# Side-chain changes in a minibinder against an HTH LysR-type domain-containing protein

The target is an HTH LysR-type domain-containing protein, modelled with this sequence: MNLSKVDLNLFIVFDAIYTEANLTRAGQIVGITQPAVSNALARLRETFNDPLFVRTAQGMVPTPMAQNIIGPVRNALSLLRVSVQESRIFNPLQANKTFRISMTDQIGRAS

The starting design is a 65-residue minibinder: SSSDKTSKIIDRLSELYRSMVDSVIEEAEAEGGSEEARARARRIIAALRRLYLALVEAVARNLAQ

The two are predicted to dock like this:
Amino acid sequence: MNLSKVDLNLFIVFDAIYTEANLTRAGQIVGITQPAVSNALARLRETFNDPLFVRTAQGMVPTPMAQNIIGPVRNALSLLRVSVQESRIFNPLQANKTFRISMTDQIGRAS
Amino acid sequence: SSSDKTSKIIDRLSELYRSMVDSVIEEAEAEGGSEEARARARRIIAALRRLYLALVEAVARNLAQ
Repeated sequence: MNLSKVDLNLFIVFDAIYTEANLTRAGQIVGITQPAVSNALARLRETFNDPLFVRTAQGMVPTPMAQNIIGPVRNALSLLRVSVQESRIFNPLQANKTFRISMTDQIGRAS
Repeated sequence: SSSDKTSKIIDRLSELYRSMVDSVIEEAEAEGGSEEARARARRIIAALRRLYLALVEAVARNLAQ
């Protein structure tokens, strides 16, 4: 099954922004452009009616809403890793990063 | 109002959940609709449902503060 057509990209990008605290680095880790990261973040902001991350001198800092949802998001991405292995929905962008436990390498081409 | 805001967020999460479920079903059909493809789709949908319910709970908790 090709999970790249399922709109999981929003949550994979969310996890990457949370981890990297930087939109450009999040794009580099996921293997998409920074404009694509910004678009995914805009969709997330609309969905949750919350900024989710705010820009500071230290980078993108998560809001309380983002802090509350990161756990569920990471749990879901972990569960989907098993399904990806069974369905062979392997994204080539994961070649330079291990596929073992992180779905953040699955976001490649589409928002 | 906070209650109205919560309701709108939950509606958007429900729409997102349904859209993801539809895509999983469509992809399973594109793979031939075999029992294996459908069984795998069911497991993915179960994970998405758990995510949806957990997100609804997290949003409700955040906005009740």

All structures and effects on binding described here come from computation, and none has been measured.

The binder lays two helices against the target. Along the first, I9, R12 and L13 meet the target's E46–N49 stretch, L16 and M20 reach target F11, and S23, V24, E27 and E31 follow the target's N-terminal loop. Along the second, I44, A47, L51, L55 and V59 cover a largely nonpolar surface that includes target L80, A76, F11, I69 and F48. This helix ends beside target M65.

Each candidate is made from the working design, the best one so far, and compared with it.

## V59K

This candidate is predicted to bind far more weakly. Binder V59 rests against target F48 and M65, and with lysine there the binder cannot be placed reliably. Burying a charge between nonpolar side chains is the likely cost.

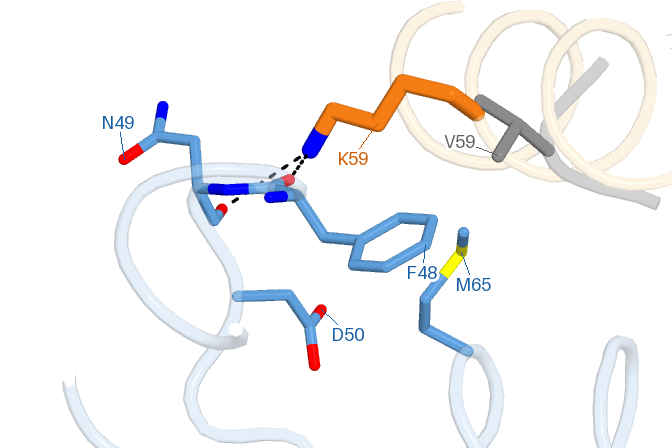
V59K near target F48 and M65, with the old side chain in gray, the new one in orange and target residues in blue. Dashes in these pictures mark polar contacts in a single prediction; some don't hold up in repeat predictions, and the text doesn't count them.

## L63Y

With L63Y, the binder is predicted to bind more tightly, and this becomes the working design. Both leucine and tyrosine contact target M65 from the end of the second helix. Aromatic rings often pair well with methionine, which may explain a gain without a new partner.

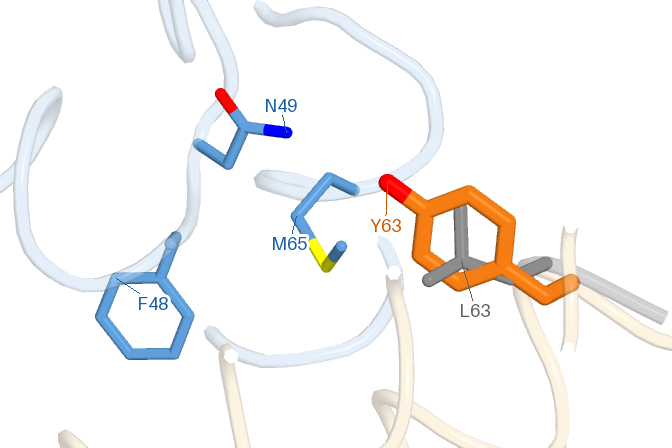
L63Y beside target F48, N49 and M65.

## R40H, A41M and L55N

Together, these changes are predicted to make binding much weaker. Binder R40 touches target S87, A41 has no steady partner, and L55 sits among target F11, F48 and I69. The candidate has no dependable binding position. Polar asparagine in that oily patch is a plausible cause, though its effect is not isolated.

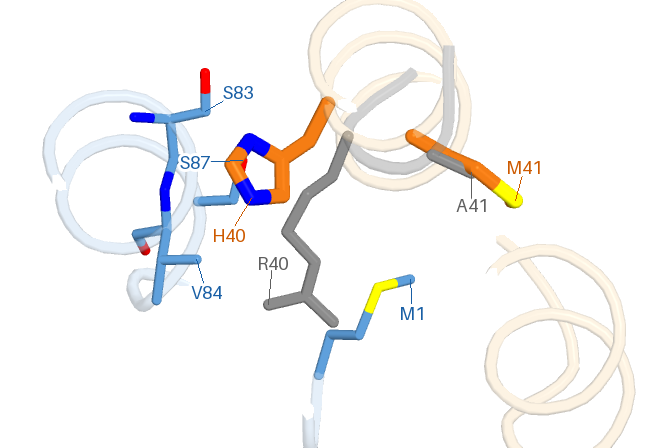
R40H and A41M laid onto the earlier design's pose, near target M1, S83 and S87.

## E27K, I44V and L55N

This combination is predicted to bind far more weakly. It reverses a charge beside target M1 and N2, shortens a side chain touching target M1 and L80, and again makes binder position 55 polar. Its placement is uncertain. Sharing L55N with the previous candidate adds suspicion without proving that change responsible.

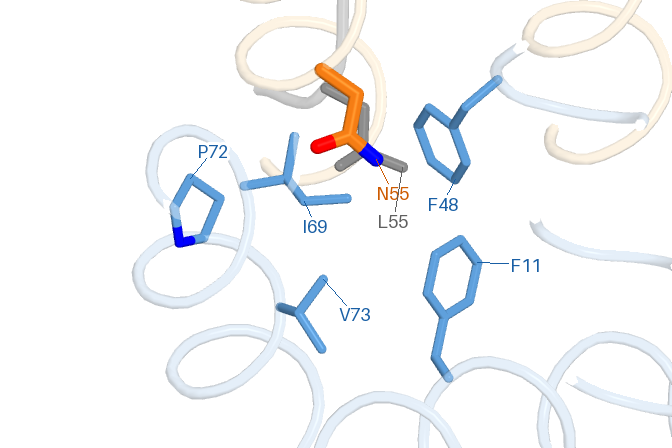
L55N among target F11, F48 and I69.

## V24E and A58L

The pair is predicted to bind much more weakly. Binder V24 lies against target V6, and binder A58 against target N68, but no trustworthy complex emerges after the changes. Charge beside a nonpolar residue, crowding by leucine, or both could be responsible.

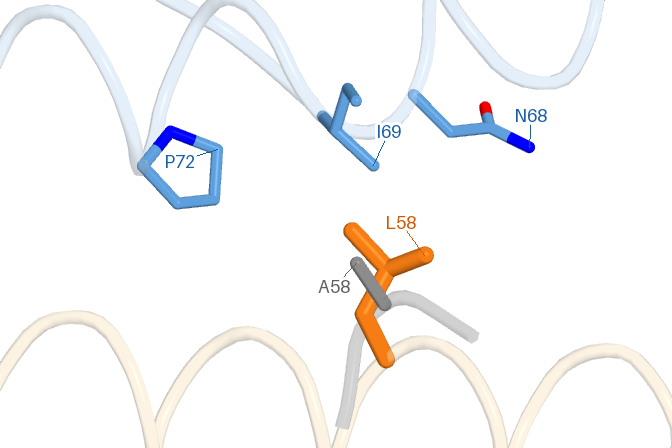
A58L beside target N68, I69 and P72.

## A58G

The glycine candidate is predicted to bind more weakly. Without its methyl group, binder position 58 only grazes target N68, and binder L51 loses contact with target P72. Alanine probably supplies useful packing and steadies the helix better than flexible glycine.

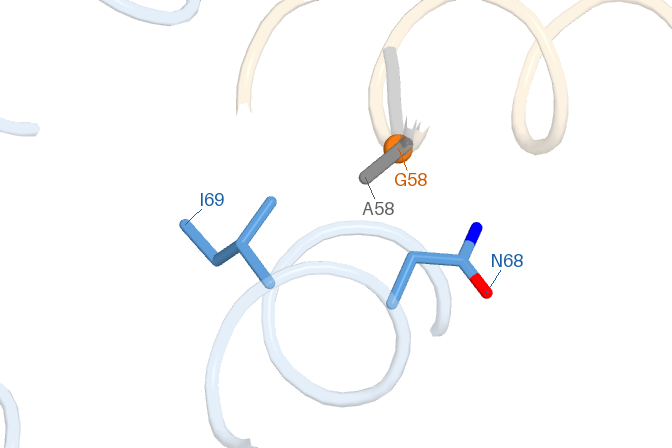
A58G next to target N68 and I69.

## I9T and R40E

Predicted binding is about the same, and neither change is kept. Binder T9 retains isoleucine's contact with target F48 but loses target N49. Position 40 leaves target S87 and hydrogen-bonds to the backbone of target M1, while binder E31 gains a bond to the backbone of target N2. The effects may cancel, or each may be small.

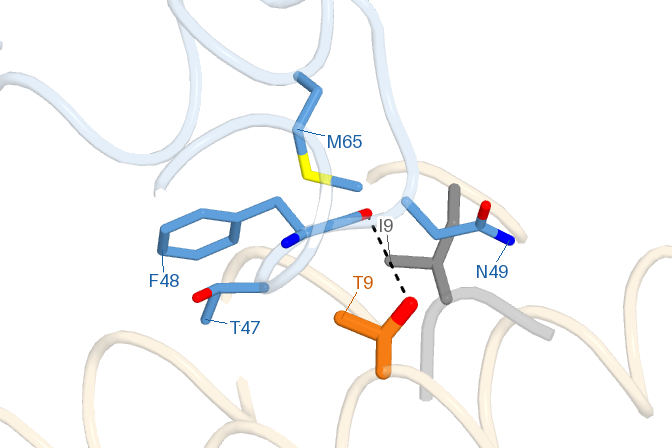
I9T near target F48 and N49.

## I9L and R12E

This candidate is predicted to bind far more weakly. Binder R12 touches target T47 and donates a hydrogen bond to the backbone of target E46. Glutamate cannot donate that bond and brings like charges together, while I9L reshapes a side chain facing target F48 and N49. Either could matter, as the new contacts cannot be modelled reliably.

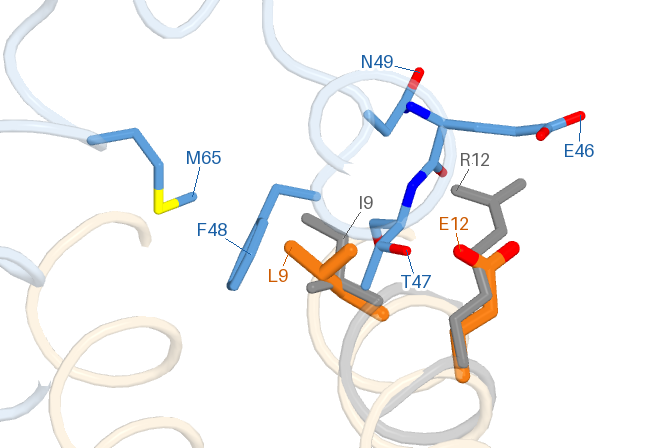
I9L and R12E along target E46, T47, F48 and N49.

## L51P

With proline here, the binder is predicted to bind much more weakly. Binder L51 nestles among target F11, P72, V73 and A76. Proline loses F11 and V73 and meets target N75 and L79 as the binder shifts, while binder M20 and S23 leave target V6. Proline lacks a backbone amide hydrogen, so it probably distorts the helix as well as removing bulk.

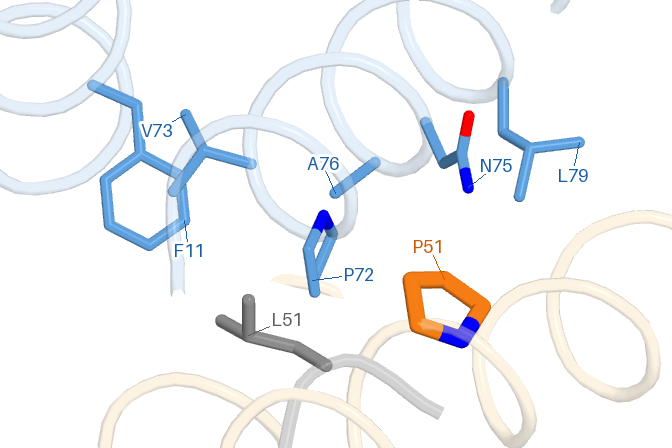
L51P among target F11, P72, V73 and A76.

## E36D

E36D leaves predicted binding essentially unchanged and is not kept. Neither acidic residue holds a steady target contact from this early position in the second helix. Binder I44 loses its contact with target M1, apparently at little cost.

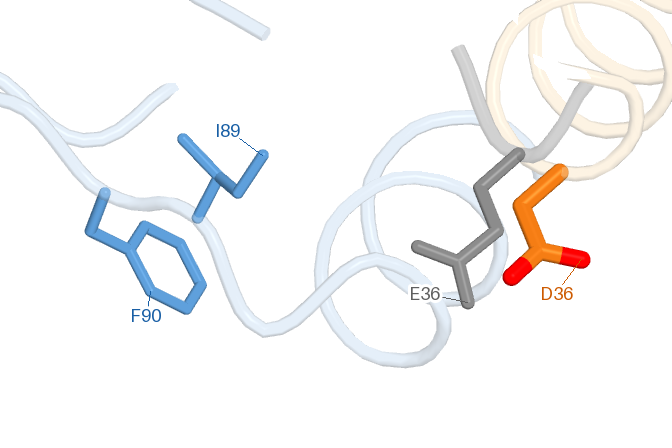
E36D with target I89 and F90.

## E36Y

The tyrosine candidate is predicted to bind about as tightly as the working design, so E36 stays. Unlike glutamate, tyrosine reaches target S87 and R88 and hydrogen-bonds to their backbone. Extra contacts at an interface's edge need not help, perhaps because they replace good interactions with water.

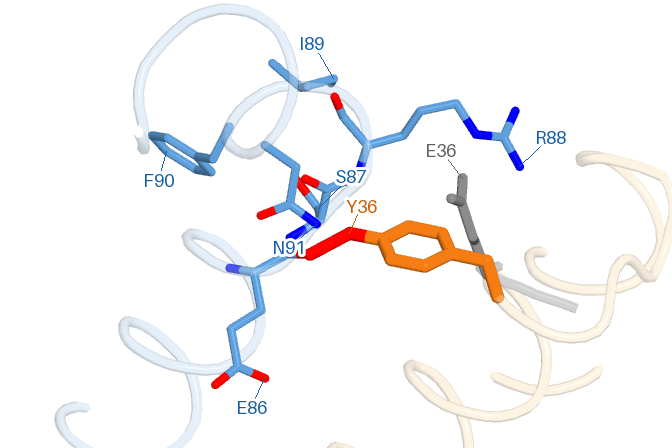
E36Y beside target S87 and R88.

## R43Q and L51Y

These changes are predicted to weaken binding greatly. Glutamine cannot keep binder R43's salt bridge to target E86, and tyrosine brings a larger, polar-tipped ring to leucine's site by target F11 and V73. No reliable arrangement is found, and the two effects cannot be separated.

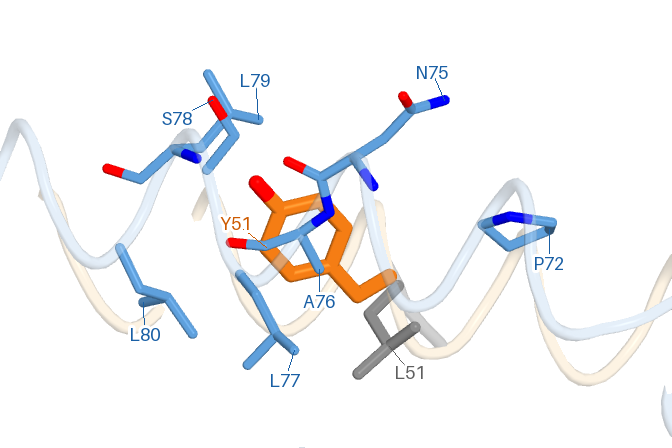
L51Y laid onto the earlier design's pose, near target P72, A76 and L79.

## L16F and V59Y

This pair is predicted to bind far more weakly. Binder L16 meets target D7 and F11, while binder V59 meets target F48 and M65. With rings at both positions, the binder's placement becomes uncertain, suggesting that at least one site lacks room.

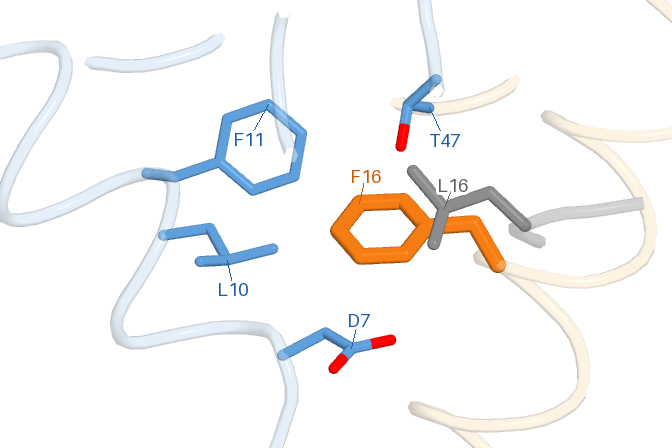
L16F near target D7, L10 and F11.

## R40E and A47V

This candidate is predicted to bind more tightly and becomes the working design. Binder A47 touches only target L80, whereas valine also reaches target A76 and L79. Position 40 trades target S87 for a hydrogen bond to the backbone of target M1. Binder I44 gains target L3, although binder R43 loses its salt bridge. Fuller nonpolar packing is a reasonable explanation, but neither change is tested alone.

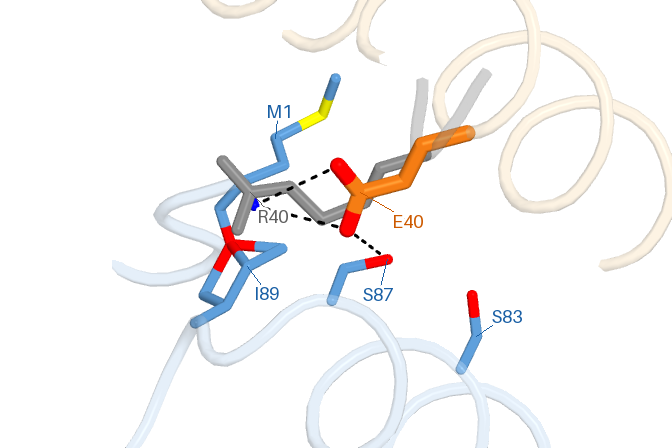
R40E with target M1, S83 and S87.

## S34T, A54G and N62T

The trio is predicted to bind more tightly, and all three changes carry forward. Binder T62 keeps asparagine's contact with target M65 and adds a hydrogen bond to target N68. Loop position 34 still has no steady partner. Glycine at 54 gives up most of alanine's contact with target P72, while binder A58 gains target I69. The new bond or a closer seating of the helix may help, but no single change can take the credit.

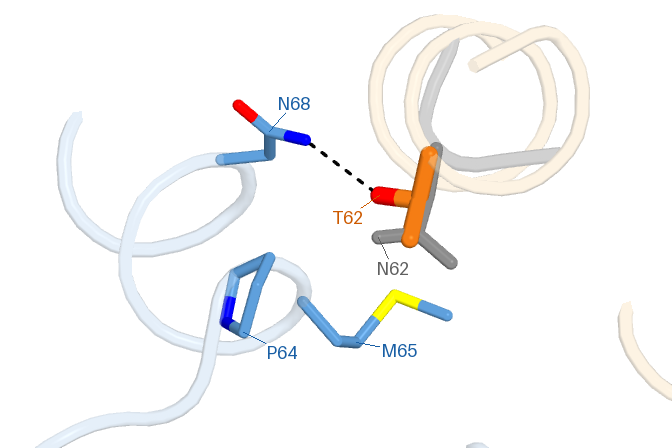
N62T beside target P64, M65 and N68.

## E40D

Predicted binding holds about level, so the working design keeps E40. That glutamate now only brushes target M1, and the shorter aspartate hydrogen-bonds to target S87 instead. Neither interaction seems decisive.

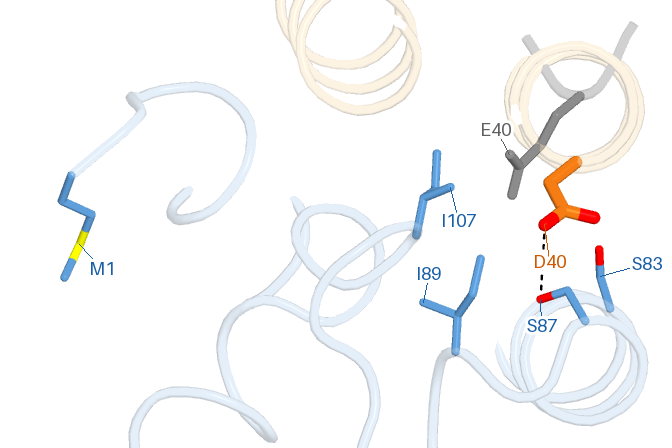
E40D near target M1 and S87.

## K5E, A41S and L51W

This candidate is predicted to bind much more weakly. Binder W51 keeps target F11 and A76 but loses target V73 and P72, the latter now touched by binder L55. K5E turns a glancing contact with target N49 into a hydrogen bond, and position 41 still only skims target M1. A poor fit for bulky tryptophan is plausible, though not isolated.

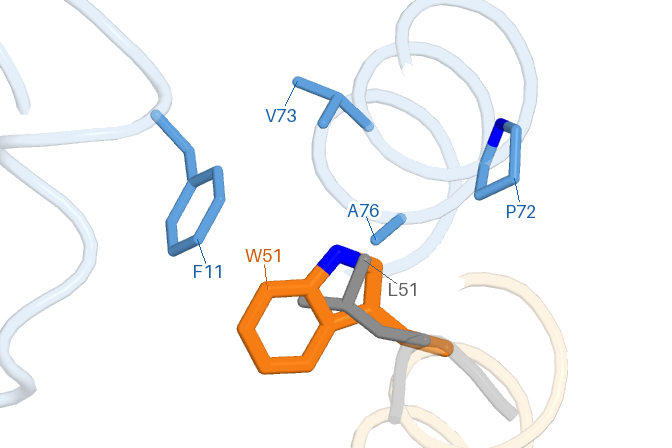
L51W among target F11, P72, V73 and A76.

## The resulting design

The best design carries S34T, R40E, A47V, A54G, N62T and L63Y. Its interface is modelled with confidence, and it is predicted to bind far more tightly than the starting design.

Its sequence is: SSSDKTSKIIDRLSELYRSMVDSVIEEAEAEGGTEEARAEARRIIAVLRRLYLGLVEAVARTYAQ

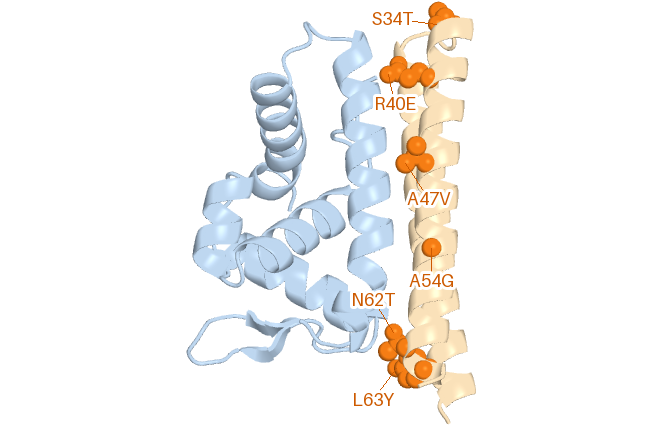
The final complex, with the target in pale blue, the binder in pale orange and side chains that differ from the start as orange spheres.

## What this target wants from a binder

The predictions favor a core of medium-sized nonpolar side chains. Binder L16, M20, L51 and L55 surround target F11, while binder I9, L13, L55 and V59 cover target F48. They also favor keeping binder R12, which bonds to the target's backbone, and alanine over glycine at 58.

Around that core, they favor tyrosine at binder position 63 against target M65. Valine at 47, facing target A76, L79 and L80, and threonine at 62, bonding to target N68, are favored as parts of combinations. Binder positions 36 and 40 appear more tolerant.

The clearest things to avoid are lysine at 59 and proline at 51. Combinations that put aromatic rings at 51 or at 16 and 59, asparagine at 55, or glutamate at 12 or 24 are also predicted to bind far more weakly, although the share of each change is unresolved.